Nanobody design against a plasmid stabilization system protein

A phenylalanine in a loop is the only aromatic residue at this site on the target, a plasmid stabilization system protein from Hyphomicrobiales. The site also takes in a neighbouring leucine and arginine, an acidic stretch of helix and part of a strand. All structures and binding effects here are computed, and however plausible, none has been measured.

Target sequence, possibly one domain of the protein: MKLLVAEAAQADLQRLHTFLSDVNLESAHRAVAAITNAIDSLDLFPDRGRPSPIPFIRELIVPFGSSNYVVRYTHNAERDELIVLRIWHGRESRE

Starting nanobody: QVQLQESGGGLVQTGGSLRLSCKASGRTSSIKEVAWSRQAPGKQREFVASIVFSNGVTYYSGSVKGRFTVSRDNAKETVYLQMNDLKPEDSAVYYCAALAIYYDGGRRRKAIYWGRGTQVTVSS

Computed backbone of the complex, before any changes:
């Protein structure tokens, strides 16, 4: 399967890393690793994320400490392609 | 490389329980996650449950949540699937799969390894 990370999601990940690094650099490294490994797991089973309110878009919940991160993605089964669209902390509001 | 061997399948009555094992061998230190899937005759393979090795986070499909539990024994290099309250629709060949991440010349690589499967049959 072809797994892609959109430019907006790459920027999201950098923003999250920068924010966490200002608090605790080790936590920032662990959070990015957890998110990256969770994204890689979608290659194994692309439909494990929950449906989102937006048609054809799914969300993978990545627990981390007492909170979570959300990975929003789409999966095109005909093209065997998965695109990570956005990434945010569970306490952020996204549409 | 990584080799996976499932065991623990068999015939059980509705409402019964089984515990499946997935034993990993080879370069097991590269494994980041193990997942269980299943395939019934004439159906596509479907996700059942998984466990992330670094932090123990688990995922379940909606059809098994609350009835199945995935766990890991690090010392034995084995991942288990405890299946309770079994139903005829749980009948399938159960496969374990491992997501492995390793570095080759500084380059991050991923590989997915599959077991041979173990049959679970739930009688009415």
């Amino acid at each position: 399967m072809k797994l892609l990370v959109a430019e907006a999601a790459q920027a999201d990940l950098q923003r999250l890393h920068t924010f966490l690094s200002d608090v605790n650099l080790e936590s920032a490294h662990r959070a990015v690793a957890a998110i990256t490994n969770a994204i890689d797991s979608l290659d194994l089973f692309p439909d494990r994320g929950r449906p989102s309110p937006i048609p054809f878009i799914r969300e993978l919940i990545v627990p981390f400490g007492s909170s979570n991160y959300v990975v929003r993605y789409t999966h095109n089964a005909e093209r065997d392609e998965l695109i990570v669209l956005r990434i945010w902390h569970g306490r952020e509001s996204r549409e | 490389q990584v080799q996976l061997q499932e065991s623990g399948g068999g015939l059980v009555q509705t409402g019964g329980s089984l515990r499946l094992s997935c034993k990993a061998s080879g370069r097991t230190s590269s494994i980041k996650e193990v997942a269980w899937s299943r395939q019934a005759p004439g159906k596509q393979r479907e996700f059942v449950a998984s466990i992330v090795f670094s932090n123990g986070v688990t995922y379940y499909s909606g059809s098994v949540k609350g009835r199945f539990t995935v766990s890991r024994d690090n010392a034995k290099e084995t991942v288990y699937l405890q299946m309770n309250d079994l139903k005829p629709e749980d009948s399938a060949v159960y496969y374990c799969a491992a997501l492995a991440i390793y570095y080759d010349g500084g380059r991050r690589r991923k590989a997915i390894y599959w077991g041979r499967g173990t049959q679970v049959t739930v009688s009415s």

Numbering runs sequentially along each chain and follows no antibody scheme. Each trial modifies the current lead, which at first is the starting nanobody.

Trial 1. Arginine goes in place of the binder's Tyr59, a CDR2 residue that packs against the target's Leu60 and hydrogen-bonds to the backbone of its Ile61. This is predicted to diminish binding sharply. No reliable pose emerges. A flexible, charged chain is probably a poor substitute for a flat ring against this nonpolar strand, especially with the target's Arg48 nearby.

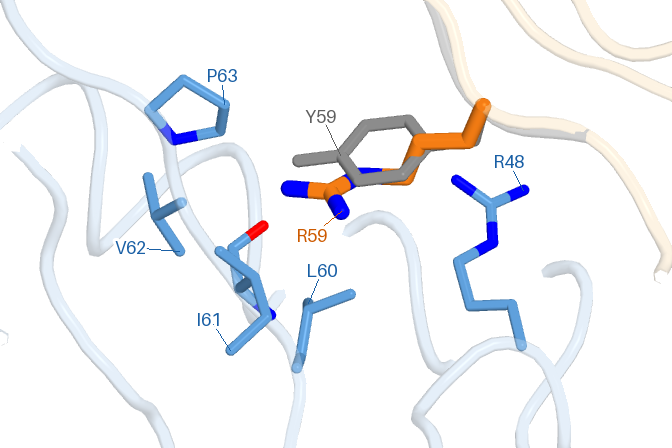
Arginine in place of Tyr59, laid onto the earlier pose near the target's Arg48 and Leu60 to Pro63, with the old side chain gray, the new one orange and target residues blue. Dashes in these pictures mark polar contacts in a single prediction; a bond that most other predictions lack is treated as absent in the text.

Trial 2. Alanine in place of the binder's Tyr59 removes the ring that meets the target's Leu60 and Ile61. Binding is predicted to diminish, though less than with arginine. The pose is again uncertain. Since alanine adds neither charge nor bulk, losing the tyrosine appears costly in itself.

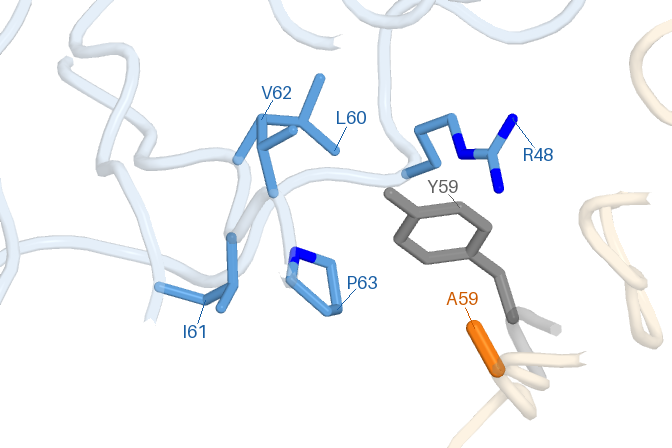
Alanine in place of Tyr59, with the target's Arg48 and Leu60 to Pro63.

Trial 3. In CDR3, tyrosine stands in place of the binder's Leu99, which rests against Asp40 and Ser41 on the target helix. The replacement is predicted to diminish binding greatly. The complex has no dependable pose, perhaps because a long, rigid ring cannot fit where leucine lies against the helix.

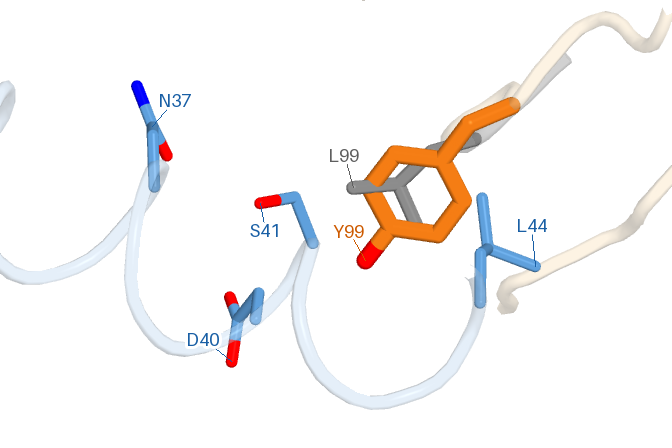
Tyrosine in place of Leu99, with the target's Asn37, Asp40, Ser41 and Leu44.

Trial 4. The binder takes serine in place of Ala35 in CDR1 and leucine in place of Ile101 in CDR3. Ala35 packs against the target's Phe45, while Ile101 only grazes its Asp40. Together they are predicted to diminish binding severely. New contacts cannot be assigned. A hydroxyl may be unwelcome against the phenyl ring, but the changed branching at position 101 could also be responsible.

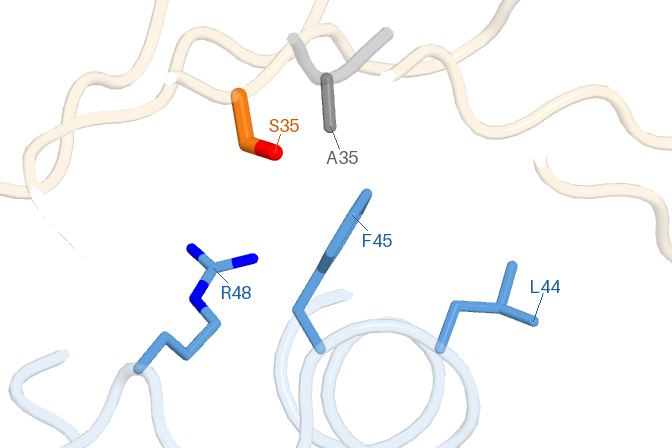
Serine in place of Ala35, with the target's Leu44, Phe45 and Arg48.

Trial 5. The binder's CDR1 receives aspartate in place of Ser30 and glutamine in place of Lys32. Neither old residue keeps steady contact with the target. The pair is predicted to boost binding, and the variant becomes the current lead. Asp30 makes no lasting contact, and Gln32 just brushes the target's Asn37. So little contact does not explain the gain, which could reflect the loop's shape or its more negative charge.

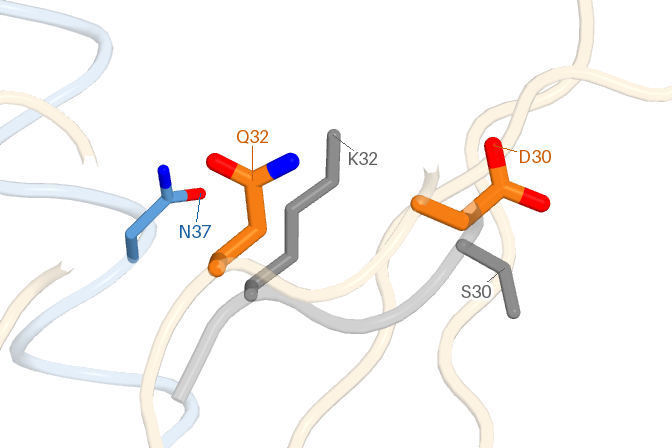
Aspartate in place of Ser30 and glutamine in place of Lys32, with the target's Asn37.

Trial 6. Leucine goes in place of both Ala35 and Ile101 of the binder. The alanine sits against the target's Phe45, and the isoleucine now skims its Asn37 and Asp40. Binding is predicted to diminish steeply. No credible pose results. Leucine at 35 is nonpolar but may crowd the ring. This trial shares Leu101 with trial 4, however, so that replacement could account for both losses.

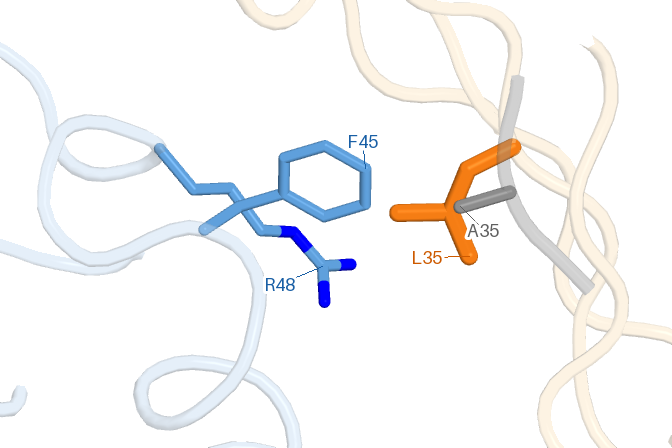
Leucine in place of Ala35, with the target's Phe45 and Arg48.

Trial 7. Asparagine in place of the binder's Ala35, which contacts the target's Phe45, is combined with valine in place of CDR3's Ile112, which contacts the target's Leu44. The combination is predicted to diminish binding greatly. Its pose is unresolved. A larger, polar amide against the phenyl ring seems a likelier cause than a slightly shorter side chain at 112, though neither is tested alone.

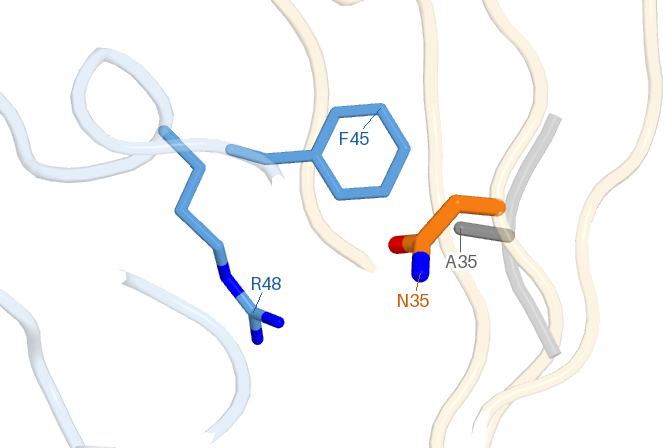
Asparagine in place of Ala35, with the target's Phe45 and Arg48.

Trial 8. The binder has isoleucine in place of Tyr59 and arginine in place of Ile112. In the current lead, Tyr59 touches the target's Arg48 as well as Leu60 and the Ile61 backbone, and Ile112 lies against its Leu44. These are predicted to diminish binding sharply. There is no trustworthy pose. Losing the tyrosine may suffice, as trials 1 and 2 suggest, and a charge beside Leu44 could add to the cost.

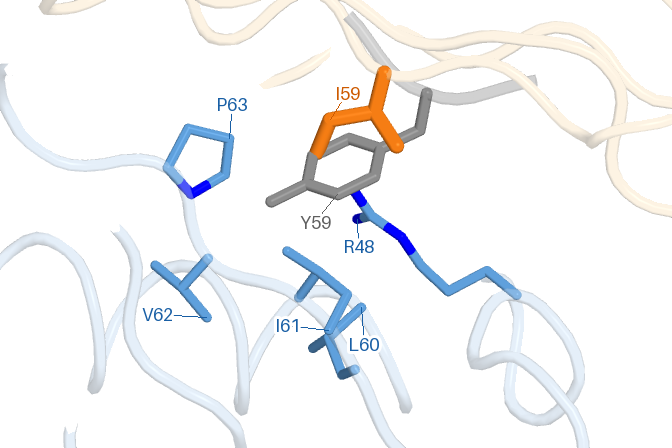
Isoleucine in place of Tyr59, with the target's Arg48 and Leu60 to Pro63.

Trial 9. Serine goes in place of the binder's Ile112, the CDR3 neighbour of the target's Leu44. This is predicted to boost binding, and serine joins Asp30 and Gln32 in the current lead. Ser112 still packs against Leu44, and the binder's Ala97 now reaches the target's Phe45. Less bulk may let CDR3 settle closer to the hydrophobic loop. If so, the loss in trial 7 fits better with its asparagine than with its valine.

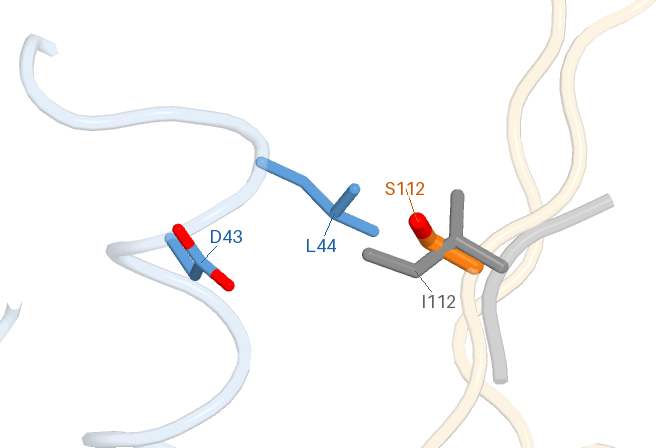
Serine in place of Ile112, with the target's Asp43 and Leu44.

Trial 10. Asparagine in place of the binder's Gln32 shortens a side chain that lightly touches the target's Asn37. Predicted binding is essentially unchanged, so glutamine stays. Asn32 both packs against Asn37 and hydrogen-bonds to it. A new hydrogen bond need not pay, probably because these amides give up bonds to water to form it.

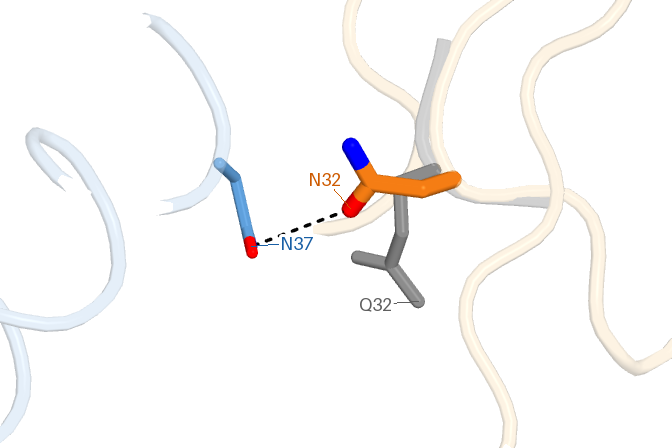
Asparagine in place of Gln32, with the target's Asn37.

Trial 11. Methionine goes in place of the binder's Gln32, which skims the target's Asn37, and serine in place of Ala35, which meets its Phe45. The two are predicted to diminish binding heavily. The binder cannot be placed with confidence. Every variant that replaces Ala35 has fared badly with assorted partners, which suggests a snug nonpolar fit, although methionine may contribute here.

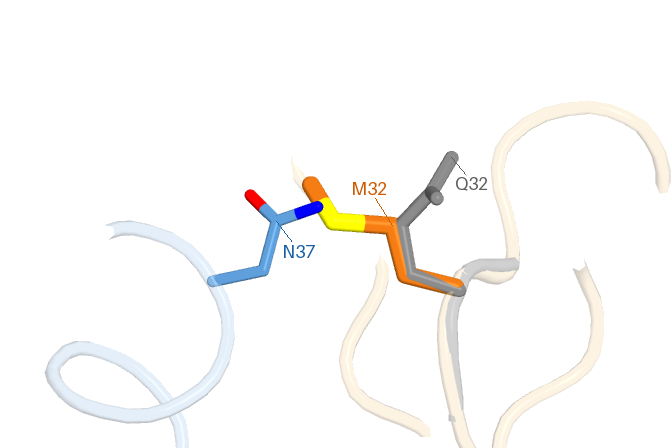
Methionine in place of Gln32, laid onto the earlier pose beside the target's Asn37.

Trial 12. The binder takes asparagine in place of Glu33 in CDR1 and leucine in place of Ala100 in CDR3. Glu33 forms a salt bridge with the target's Arg48, while Ala100 has no stable target contact. Binding is predicted to diminish greatly. No firm pose is found. Asparagine gives up the charge pairing and leucine might distort CDR3, but this trial cannot separate the two effects.

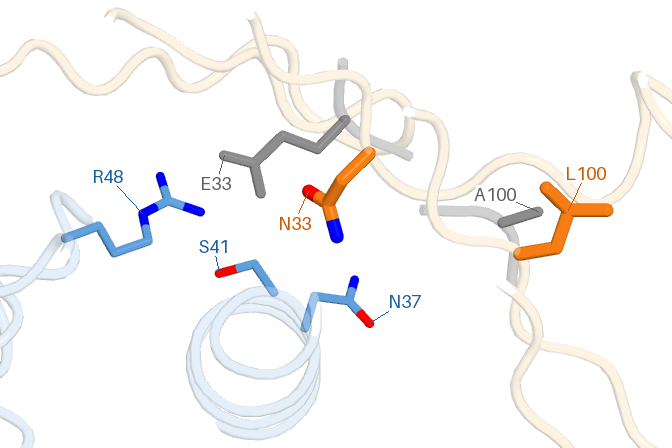
Asparagine in place of Glu33 and leucine in place of Ala100, with the target's Asn37, Ser41 and Arg48.

Trial 13. Phenylalanine in place of the binder's Gln32 accompanies glycine in place of Glu33. The old residues brush the target's Asn37 and pair with its Arg48, respectively. This is predicted to diminish binding severely. The interface is left undefined. A bulky ring may suit the polar Asn37 poorly, and glycine may loosen CDR1 while offering no side chain to the target.

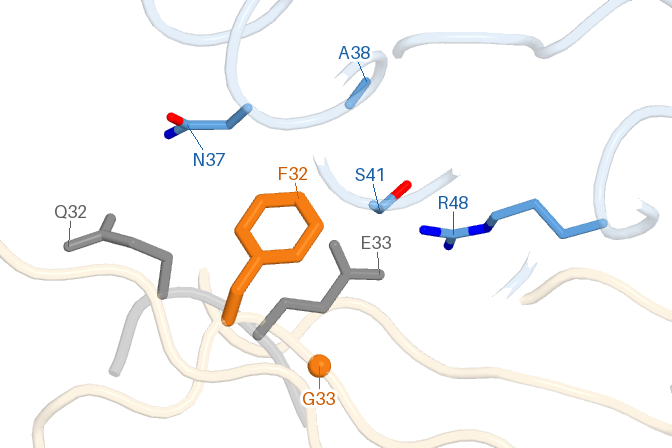
Phenylalanine in place of Gln32 and glycine in place of Glu33, with the target's Asn37, Ala38, Ser41 and Arg48.

Trial 14. Alanine goes in place of the binder's Ser54, a CDR2 residue without a persistent target contact. Binding is predicted to stay about level, and serine is kept. Alanine makes no steady contact either, so the hydroxyl seems to contribute little in this pose.

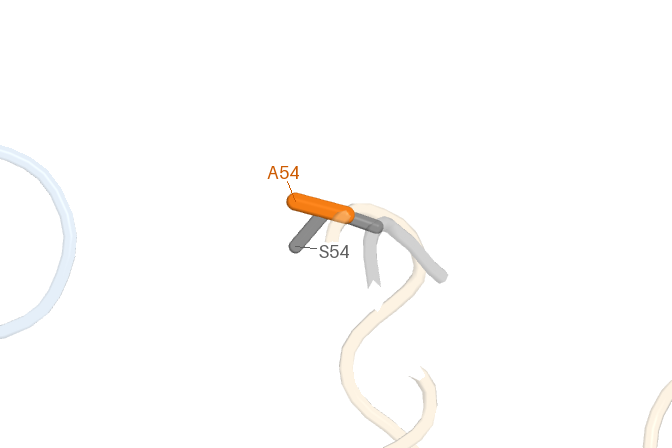
Alanine in place of Ser54, with no target residue near enough to draw.

Trial 15. Alanine in place of the binder's Ser54 returns, with isoleucine in place of Arg107 in CDR3. Neither old residue engages the target steadily. The prediction shows no appreciable change in binding, and the current lead stands. The new residues also lack steady contacts. Read with trial 14, this suggests that the charge at 107 matters little.

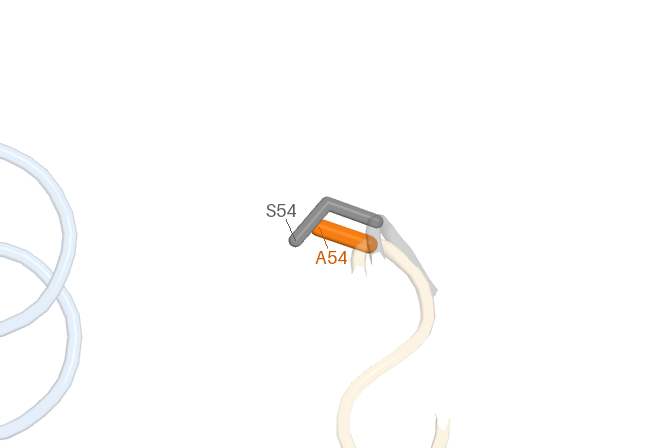
Alanine in place of Ser54, with no target residue in close range.

Trial 16. The binder's CDR3 takes valine in place of Ile101 and leucine in place of Arg108. Ile101 grazes the target's Asn37 and Asp40, while Arg108 hydrogen-bonds to the first and forms a salt bridge with the second. The pair is predicted to diminish binding sharply. No convincing pose remains. Leucine can make neither polar interaction, a plausible cause, though valine may share the blame.

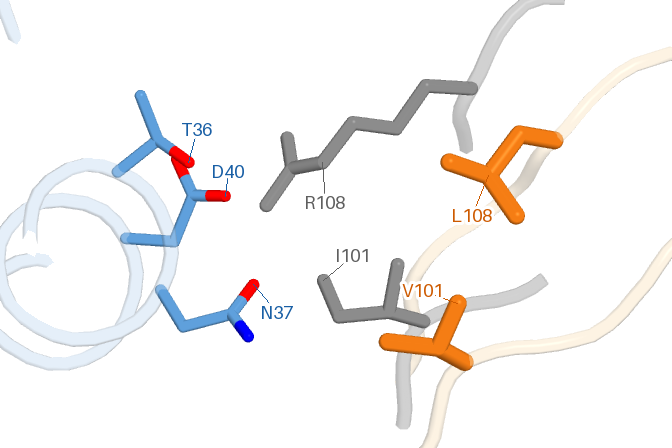
Valine in place of Ile101 and leucine in place of Arg108, with the target's Thr36, Asn37 and Asp40.

Trial 17. Aspartate goes in place of the binder's Leu99 and alanine in place of Ile101. Leu99 lies on the target's Asp40 and Ser41, and Ile101 lightly touches its Asn37 and Asp40. Binding is predicted to diminish by a wide margin. The pose is unreliable. A carboxylate facing Asp40 is likely to be repelled, and both replacements remove nonpolar surface.

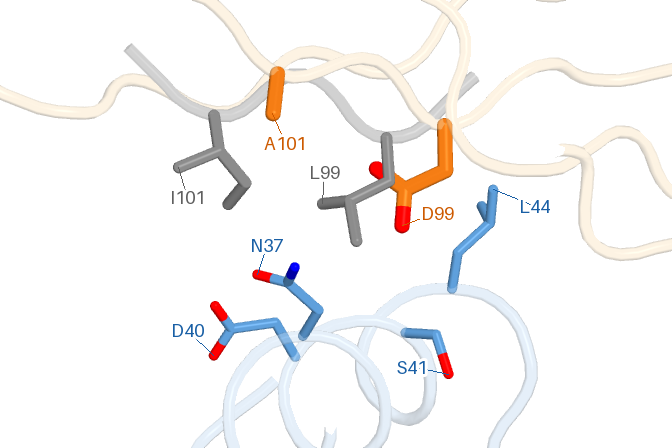
Aspartate in place of Leu99 and alanine in place of Ile101, with the target's Asn37, Asp40, Ser41 and Leu44.

Trial 18. Asparagine in place of the binder's Glu33 is paired with isoleucine in place of Val52 in CDR2. Glu33 holds the salt bridge to the target's Arg48, which Val52 only grazes. The two are predicted to boost binding greatly, and both enter the current lead. Asn33 packs against the target's Ser41, and Ile52 against its Asn37, Ala38 and Ser41. The binder's Ala35 gains contact with the target's Leu44, and the binder's framework Ser37 and Arg45 with the target's Phe45. Meanwhile the binder's Tyr59, Ala97 and Leu99 lose the target's Arg48, Phe45 and Ser41, respectively. The nanobody seems to shift, trading a salt bridge for closer packing on the helix. Since Asn33 also appears in trial 12, either Leu100 causes that loss or Asn33 needs Ile52 beside it.

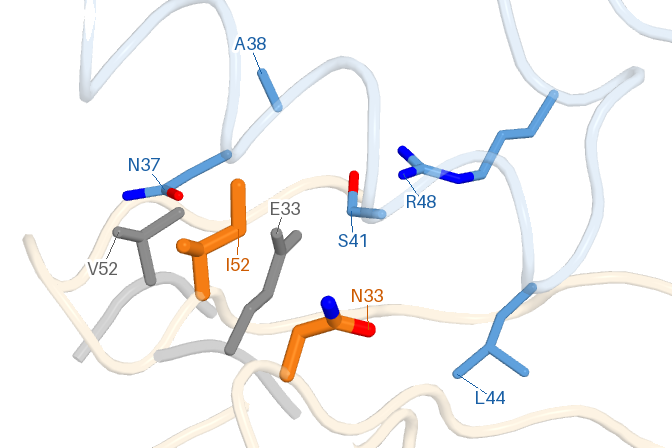
Asparagine in place of Glu33 and isoleucine in place of Val52, with the target's Asn37, Ala38, Ser41, Leu44 and Arg48.

The best design overall comes from trial 18 and carries Asp30, Gln32, Asn33, Ile52 and Ser112. It is predicted to bind far better than the starting nanobody, with a confidently modelled interface.

Final nanobody: QVQLQESGGGLVQTGGSLRLSCKASGRTSDIQNVAWSRQAPGKQREFVASIIFSNGVTYYSGSVKGRFTVSRDNAKETVYLQMNDLKPEDSAVYYCAALAIYYDGGRRRKASYWGRGTQVTVSS

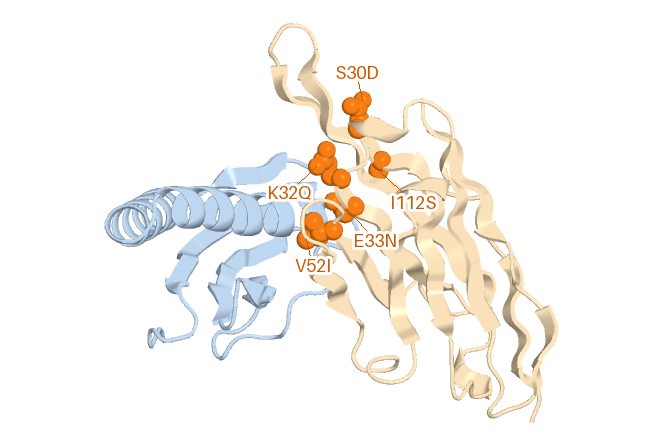
The final complex, with the target pale blue, the binder pale orange and the side chains that differ from the start as orange spheres.

The predictions favor a close fit around the target's Leu44 and Phe45. The binder's small Ala35 and Ala97 sit here, while its framework Ser37, Arg45, Phe47 and Trp114 surround the phenyl ring. Larger or polar residues at 35 look unfavorable, though each was tried with a second replacement. At 112, serine is preferred to isoleucine, even though it has no steady contact in the final pose. Along the target strand, the predictions favor the binder's Tyr59 against Leu60 and the Ile61 backbone, with its Val57 against the target's Pro63.

On the target helix, they favor the binder's neutral Asn33 together with its branched, nonpolar Ile52, covering Asn37, Ala38 and Ser41. The binder's Ser54, apparently dispensable earlier, now hydrogen-bonds to that Asn37. The target's Asp40 and Asp43 are met by positive charges from the binder's Arg108 and Lys110, with its aliphatic Ile101 and Leu99 alongside. A salt bridge to the target's Arg48 appears optional when the helix is well packed. The predictions argue against replacing Tyr59, putting a large ring or an acid at 99, or removing the charge at 108, although the last two rest on paired replacements.